The surface covered by this antibody Fv was a largely helical face of a bacterial group II intron maturase-specific domain-containing protein. It was rich in tryptophan and tyrosine, with smaller hydrophobic residues among them and glutamines and histidines alongside.

Target sequence: MRQTIRQWRIHLKPGLKLEDIAREVNPVLQGWINYYGRFYKSQMYPVLRHMNNALVQWARRKYKKLEIHKTRAENFLGNIAKREPKLFVHWKMGIKPTAG

Starting antibody: VH: QVQLVQSGAEVKKPGASVKVSCKAFGYTFIMNPIHWVRQAPGQGLEWVGWIFPFKGFTKYAQKFQGRVTMTRDTSISTAYMELSRLRSDDTAVYYCARLLVYGNTVRFDVWGQGTMVTVSS VL: DIQMTQSPSSVSASVGDRVTIACRASQDDPYGVNWYQQRPGKAPQLLIYATDRLQSGVPSRFSGSGSGTDFTLTINSLQPEDFATYYCQQLTPESSTFGGGTKLEIK

Co-folded model of the target and the binder:
Amino acid sequence: MRQTIRQWRIHLKPGLKLEDIAREVNPVLQGWINYYGRFYKSQMYPVLRHMNNALVQWARRKYKKLEIHKTRAENFLGNIAKREPKLFVHWKMGIKPTAG
Amino acid sequence: QVQLVQSGAEVKKPGASVKVSCKAFGYTFIMNPIHWVRQAPGQGLEWVGWIFPFKGFTKYAQKFQGRVTMTRDTSISTAYMELSRLRSDDTAVYYCARLLVYGNTVRFDVWGQGTMVTVSS
Amino acid sequence: DIQMTQSPSSVSASVGDRVTIACRASQDDPYGVNWYQQRPGKAPQLLIYATDRLQSGVPSRFSGSGSGTDFTLTINSLQPEDFATYYCQQLTPESSTFGGGTKLEIK
């Protein structure tokens, strides 16, 4: 789990806007959903949920007010996902950060 | 640069097992499946299976089901293929390859250098 | 259950020639066909993916085409480094199937 978070961070740098991250990641996520989703859907859900955890870590690095407040960072992203449920491909599927 | 580096050549007797390693460099190991493909001397390419390193999900070609095991160690970005109950017709070069999935495309964009496995009496 | 039939099994050509290699799949696939080059003693290398898209770093003299179950790789103006074996491939999450290969030899 820690290794997974470390390896994802090349895509989730605090200098990027969330929309820029979505633009870079959505083709990969859509590709995986299309390629594996018919036969391996349940195996892909943990990967897609992990993407939300990586976004929480991005938010904690980007915004000082969120740095030590994991729950606040989760709510921050959860509220964005409520307003823009189509921003990420997996959010459209209902796999969203939890707003608390 | 993206690279896959495999372990060295192996010589085995029939009935033994072999474990080939494939170490990944220059990309996010857990987010791309690793496929294994073999090539007998003078022959074409034959698919063995894949592992998705994130959770260790695997799929094996029916021919190898029950004899092949694919694992990984994410802390050292290394995938493994183990083939048991070896026969002389398992003699081949074994390659690992990275599956790249992007949009509506899929491909093996990076290959390891190959590991020669020789099975002889 | 996908089968890939590749033809010819070998071809002789000279530097500067145009060569066309055919591949027929037993089933249509939305991801198309990939093409690989394998030089003697080396691992395969990707040339073309999704039927007609050129992999980064591959010379433009290579091109792919096809639809449905019939696919071709074309090499324009052969260079000495192009003498190798070429494989087509169809990929699904359930399997990968390669054609039997086409050995391109210098005349």

All structures and effects described here came from structure prediction rather than measurement, and real binding may differ. Numbering is sequential along each chain. Antibody residues are always marked heavy or light, and unmarked residues belong to the target.

In the starting model, the first heavy-chain loop lay against T4, Q7 and W8, and the second covered a patch running from Y36 to H50. The third stretched from P27 to Y35, while the light chain met Y35, Y36 and Y40. Each variant was built from and compared with the template, the best design up to that point.

Heavy W50->M with light P93->W was expected to reduce affinity greatly. Both original residues had rested against Y36 and Y40, and the proline also met Y35. The variant could not be placed reliably. Removing a broad ring while crowding its neighbour may have spoiled the fit around these tyrosines, and the starting design remained the template.

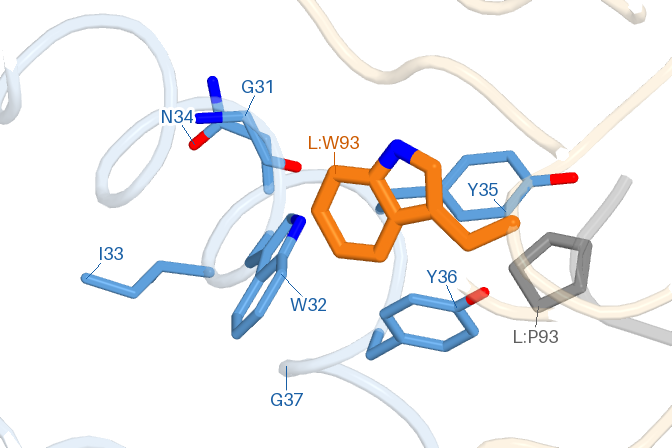
Light P93->W is overlaid on the earlier pose near target Y35 and Y36, with the old side chain gray, the new one orange and the target blue. These views use one predicted model apiece and draw its polar contacts as dashes; the text follows the consensus of the predictions, so the two can differ.

Heavy V101->I with heavy G103->L was expected to enhance affinity. Isoleucine, one carbon larger than valine, kept G31, W32 and Y35 and also reached Y36. Leucine preserved the glycine's backbone hydrogen bond to P27 and added packing against that residue. Although heavy F52 lost touch with M44, fuller hydrophobic coverage plausibly explained the gain. Both substitutions entered the template.

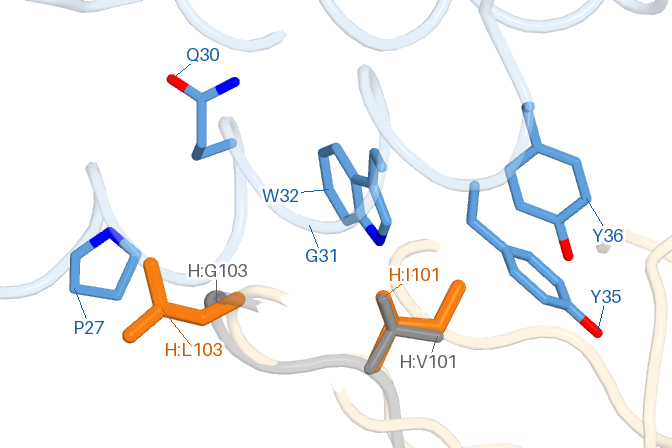
Heavy V101->I and heavy G103->L are shown with target P27, G31, W32, Y35 and Y36.

The variant carrying heavy I30->F and heavy K55->N was expected to be a stronger binder. In the template the isoleucine touched H50, whereas phenylalanine spanned T4, Q7, W8 and H50. The asparagine gave up the lysine's contact with P46 and only grazed Q43. Elsewhere, heavy T28 traded packing on W8 for a hydrogen bond to H11, and heavy F57 reached Y40. The ring's wider reach may have helped, but neither substitution was tested alone. Both were carried forward.

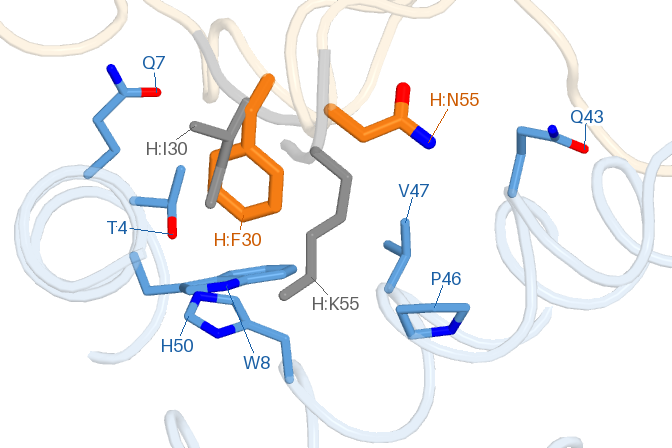
Heavy I30->F and heavy K55->N appear beside target T4, Q7, W8, Q43, P46 and H50.

Combining heavy F54->N, heavy N55->V, heavy K59->L and light P93->M was expected to give a much weaker binder. The phenylalanine had covered P46, V47 and H50, and the proline Y35, Y36 and Y40, while the other residues made only marginal contact. No dependable pose emerged, so disruption of those well-packed sites was only a likely explanation. The template was unchanged.

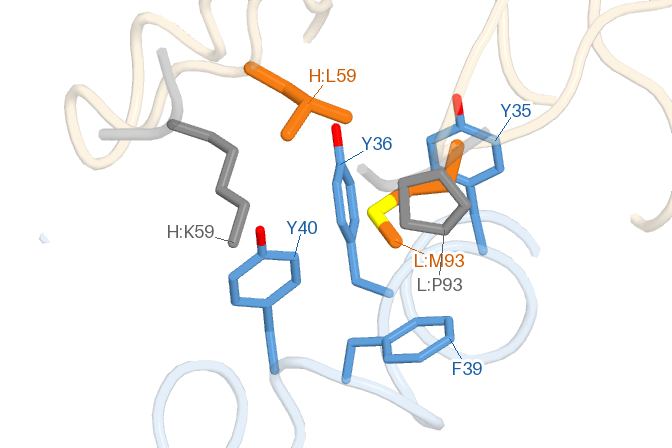
Light P93->M and heavy K59->L are shown near target Y35, Y36, F39 and Y40.

Heavy F30->I with light E94->G was expected to leave affinity about the same. Isoleucine retained T4 and H50 and made a backbone hydrogen bond with Q7, while heavy T28 picked up the vacated W8. Glycine lost the glutamate's hydrogen bond to Y40. Neither the ring nor that bond appeared essential here, perhaps because neighbours compensated. The variant was not adopted.

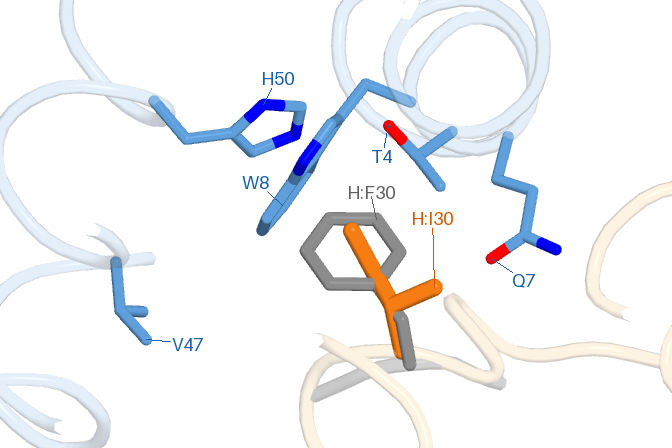
Heavy F30->I is shown among target T4, Q7, W8, V47 and H50.

Together, heavy T28->I, heavy M31->I, heavy P33->T and light T92->R were expected to enhance affinity. Heavy I28 exchanged the threonine's Q7 contact and H11 hydrogen bond for packing against W8 and H11, rings well suited to a nonpolar partner. Heavy T33 formed a hydrogen bond to Y36, where proline had only packed. Heavy I31 kept the contact with W8 and the backbone bond with W32, and light R92 kept the backbone bond with Y35. Heavy L99 also reached Y35, while light E94 lost its bond to Y40. The credit could not be divided, and all four substitutions joined the template.

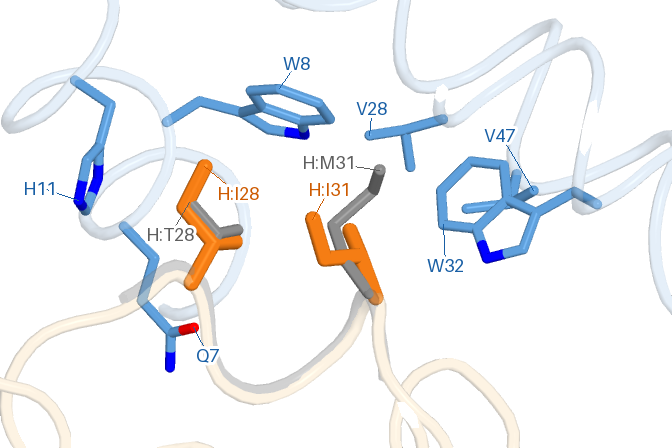
Heavy T28->I and heavy M31->I appear with target Q7, W8, H11 and W32.

With heavy I28->Y and light Y31->W, expected affinity was essentially unchanged. The tyrosine still lay against W8 and H11, and the tryptophan against Y35. Heavy F54 gained T4, but heavy F29 lost its backbone bond with Q7 and heavy F30 lost H50. Larger rings seemed to fit without adding much, so the template stood.

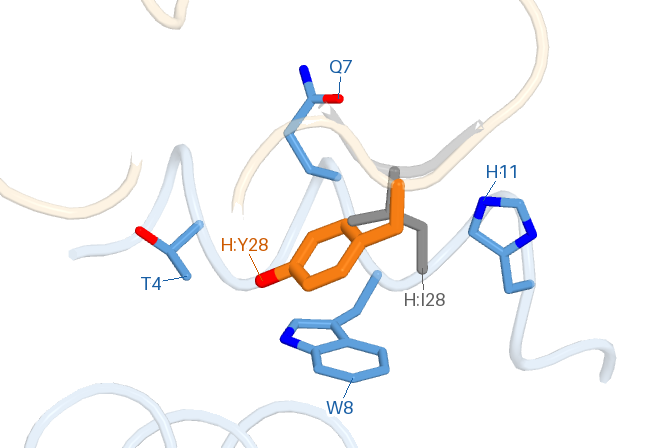
Heavy I28->Y is shown near target T4, Q7, W8 and H11.

Heavy F29->N, heavy I31->L, heavy F54->R and light P93->E were expected to reduce affinity sharply. The original residues had engaged Q7, W8 and W32, the patch around V47, and the tyrosine cluster. Placing charges at two largely hydrophobic sites may have been costly, since buried charges must shed their water, but the pose was too uncertain to show this. None was kept.

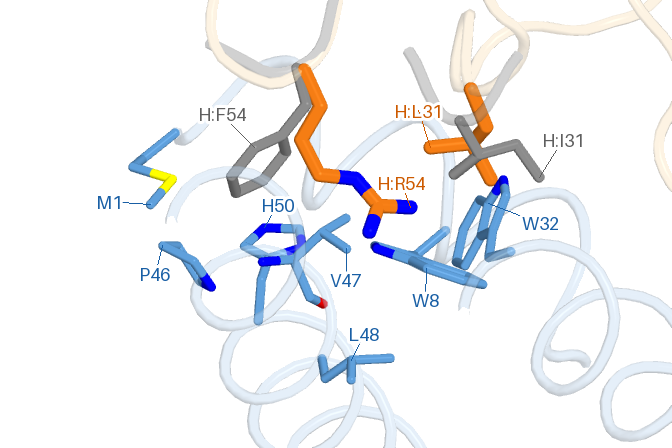
Heavy F54->R and heavy I31->L are overlaid on the earlier pose beside target W8, W32, P46, V47 and H50.

Heavy F54->D with light R92->Y was expected to make a far weaker binder and was set aside. Aspartate touched V47 and formed a hydrogen bond to H50, but lost the ring's packing on P46 and H50. The tyrosine preserved the backbone bond with Y35, while heavy W50 lost Y36. The new polar bond apparently could not replace broad aromatic coverage.

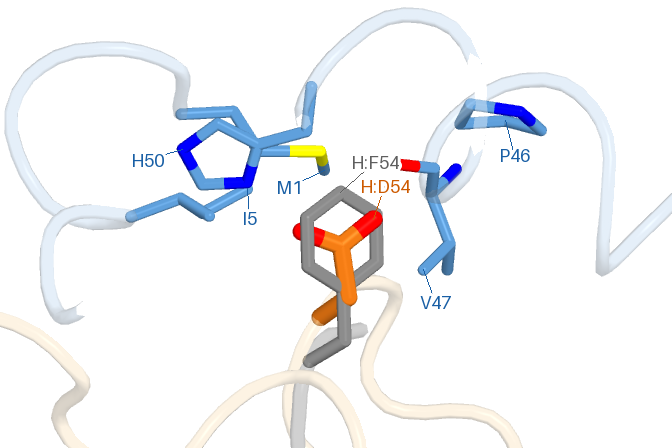
Heavy F54->D appears with target P46, V47 and H50.

Pairing heavy F30->Y with light Y31->T was expected to reduce affinity. The new tyrosine kept T4, Q7 and W8 but lost V47 and H50, perhaps because its hydroxyl fitted poorly there. The short threonine no longer reached Y35 or held any other steady contact. Either loss could have mattered, and the template was retained.

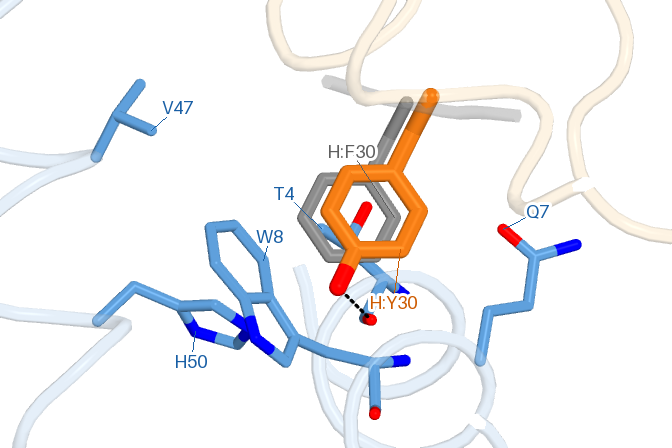
Heavy F30->Y is shown among target T4, Q7, W8, V47 and H50.

For heavy F52->N with heavy N55->D, a large drop in affinity was expected. Asparagine formed a hydrogen bond to Y40 but abandoned M44 and V47, nonpolar side chains that had suited phenylalanine. The aspartate merely brushed Y40 and Q43, and the first heavy loop lost backbone bonds with Q7 and W32. Lost hydrophobic packing was a plausible cause, and the pair was dropped.

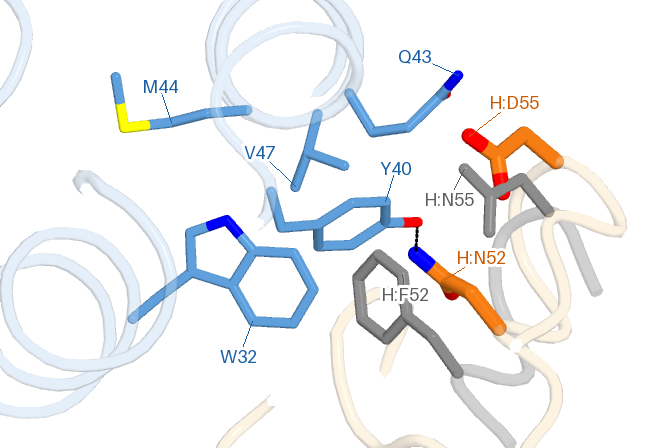
Heavy F52->N and heavy N55->D appear near target Y40, Q43, M44 and V47.

Heavy F57->P with light E94->D was expected to yield a much weaker binder. Proline kept Q43 but lost Y40, which the acidic light-chain residue hardly touched before or after. Heavy W50 also lost Y36 and heavy F52 lost M44, suggesting that proline's constrained backbone disturbed the second heavy loop. Neither substitution was retained.

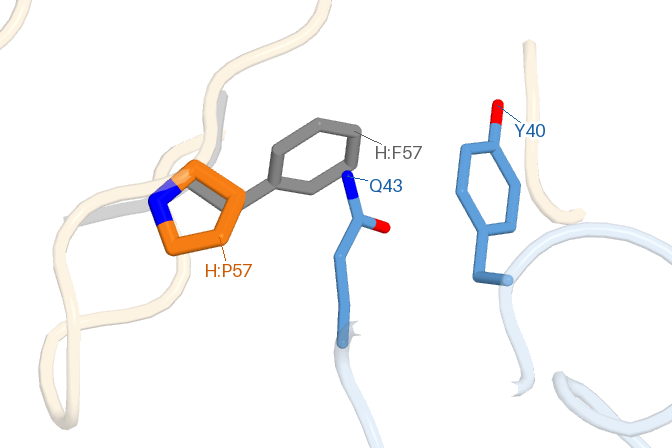
Heavy F57->P is shown beside target Y40 and Q43.

Heavy F29->S and light Y31->M were together expected to reduce affinity greatly. Methionine still met Y35, but serine lost the backbone bond with Q7. Heavy I28 came away from W8 and H11, and heavy Y27 moved onto Q7, W8 and R9. This rearrangement suggested that the phenylalanine had supported the loop's shape. The template stayed as it was.

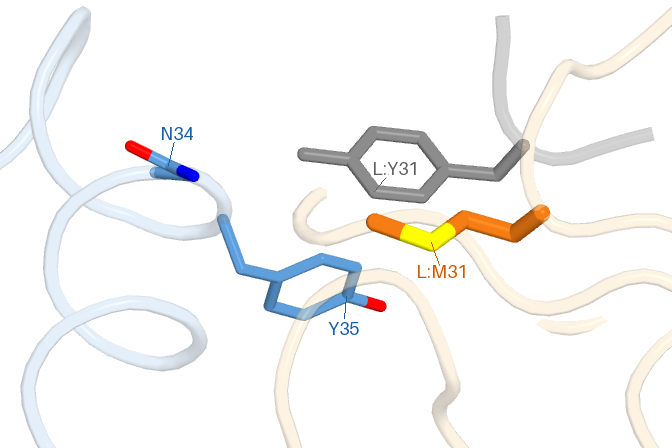
Light Y31->M appears with target N34 and Y35.

The variant with heavy F54->I and light Y31->I was expected to be a far weaker binder and was discarded. Heavy I54 held V47 but not P46 or H50. Light I31 still touched Y35, although light P93 lost Y36. Both replacements were hydrophobic, so the reach and flat shape of a ring probably mattered at one or both sites.

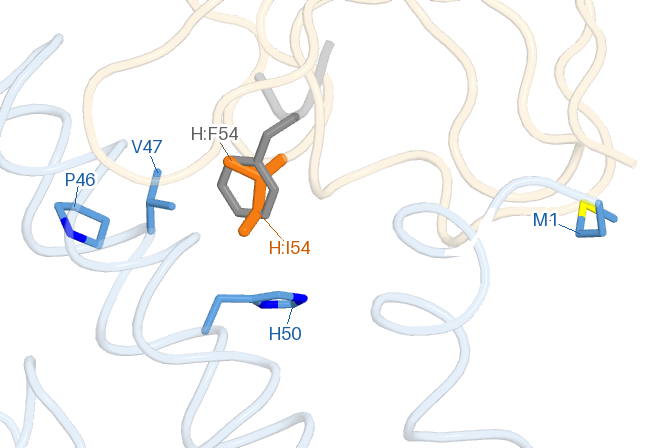
Heavy F54->I is shown near target M1, P46, V47 and H50.

Heavy W50->F with light P93->I was expected to lower affinity. The smaller ring lost steady contact with Y36 and Y40, and heavy F52 slipped off M44. Isoleucine kept the proline's partners and added F39, which apparently did not make up for the missing tryptophan. The pair was not carried forward.

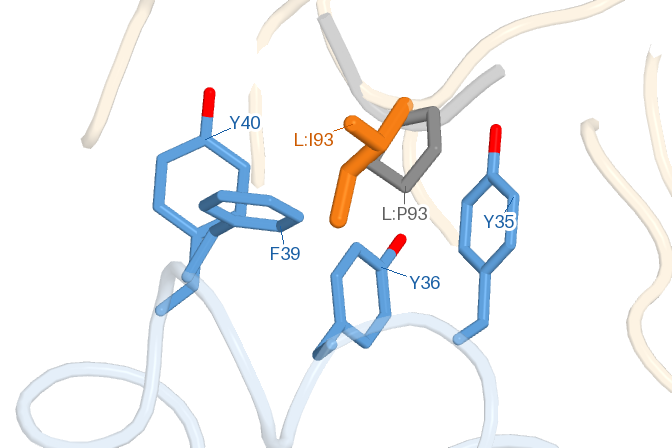
Light P93->I appears among target Y35, Y36, F39 and Y40.

Introducing heavy Y27->E, heavy I28->V, heavy I31->E and heavy I101->R was expected to reduce affinity severely. The tyrosine had only skimmed H11, but the isoleucines had covered W8, H11 and the surface from G31 to Y36. No trustworthy pose was found. Charged replacements probably suited these nonpolar contacts poorly, and the template was kept.

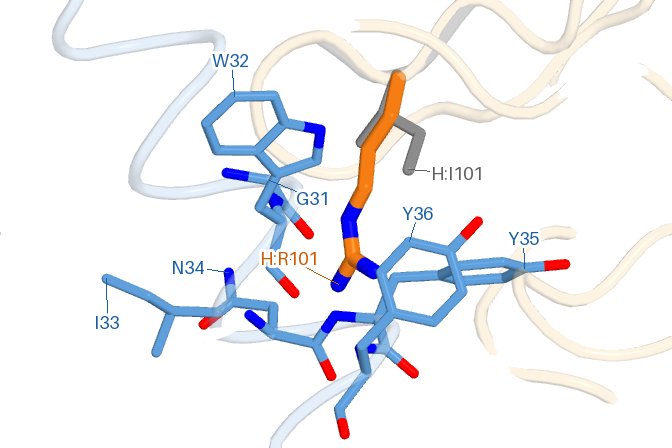
Heavy I101->R is overlaid on the earlier pose near target G31, W32, Y35 and Y36.

Heavy F30->I with heavy F54->N was expected to produce a much weaker binder and was rejected. Isoleucine retained only H50, while asparagine kept P46 and V47 but lost H50. Backbone bonds with Q7 and W32 also disappeared. Because heavy F30->I had been tolerated in an earlier variant, suspicion fell more on the asparagine, though the background had since changed.

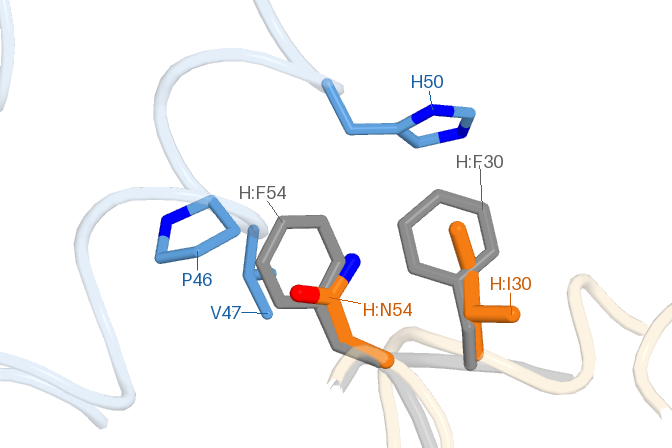
Heavy F30->I and heavy F54->N are shown with target P46, V47 and H50, with the old binder overlaid on the new pose.

Heavy Y27->F, heavy F30->L, heavy I101->L and light Y31->T were expected to reduce affinity greatly. Heavy F27 stayed marginal at H11, and heavy L101 kept the isoleucine's partners. Heavy L30 retained T4 and the backbone bond with Q7 but lost W8, V47 and H50, while the threonine again missed Y35. Those losses offered the likeliest explanation, and the substitutions were left out.

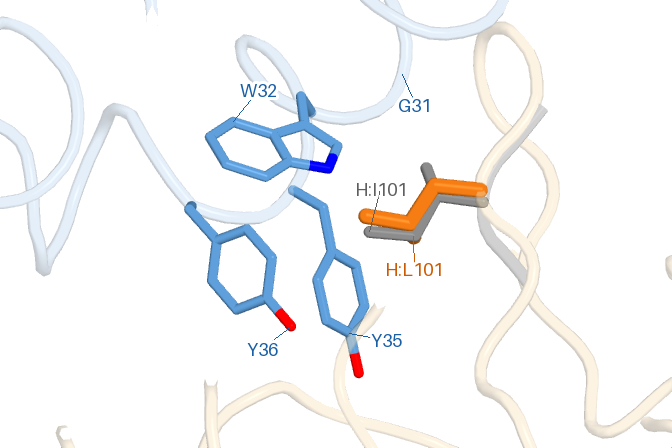
Heavy I101->L appears beside target G31, W32, Y35 and Y36.

The best design overall combined the heavy-chain substitutions T28->I, I30->F, M31->I, P33->T, K55->N, V101->I and G103->L with light T92->R. It was expected to be a much stronger binder than the starting antibody, although its interface was predicted with only moderate confidence.

Final antibody: VH: QVQLVQSGAEVKKPGASVKVSCKAFGYIFFINTIHWVRQAPGQGLEWVGWIFPFNGFTKYAQKFQGRVTMTRDTSISTAYMELSRLRSDDTAVYYCARLLIYLNTVRFDVWGQGTMVTVSS VL: DIQMTQSPSSVSASVGDRVTIACRASQDDPYGVNWYQQRPGKAPQLLIYATDRLQSGVPSRFSGSGSGTDFTLTINSLQPEDFATYYCQQLRPESSTFGGGTKLEIK

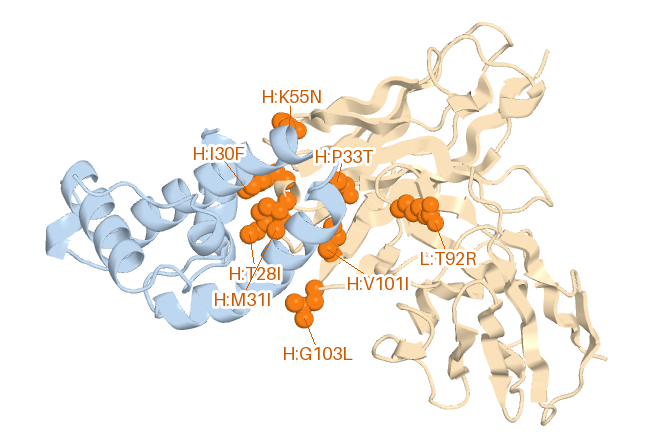
The whole final complex is shown with the target pale blue, the binder pale orange and the side chains that differ from the start as orange spheres.

Against this target, the predictions favored broad hydrophobic coverage supported by backbone hydrogen bonds. The second heavy loop supplied an aromatic core, with heavy W50 on Y36 and Y40, heavy F52 on M44 and V47, heavy F54 on P46, V47 and H50, and heavy F57 on Y40 and Q43. Aliphatic side chains were favored at heavy 28 and 31 against W8, and at heavy 101 and 103 along the stretch from P27 to Y36. The preferred design also had phenylalanines at heavy 29 and 30, a small hydrogen-bonding residue at heavy 33, an aromatic at light 31 against Y35, and a compact proline at light 93.

The predictions disfavored variants that put charges at the packed sites, shrank or removed the second heavy loop's rings, or traded those rings for a hydrogen bond. Every variant that replaced heavy F54 was expected to bind far more weakly. Because substitutions always came in groups, these preferences were firmer as a pattern than for any single residue.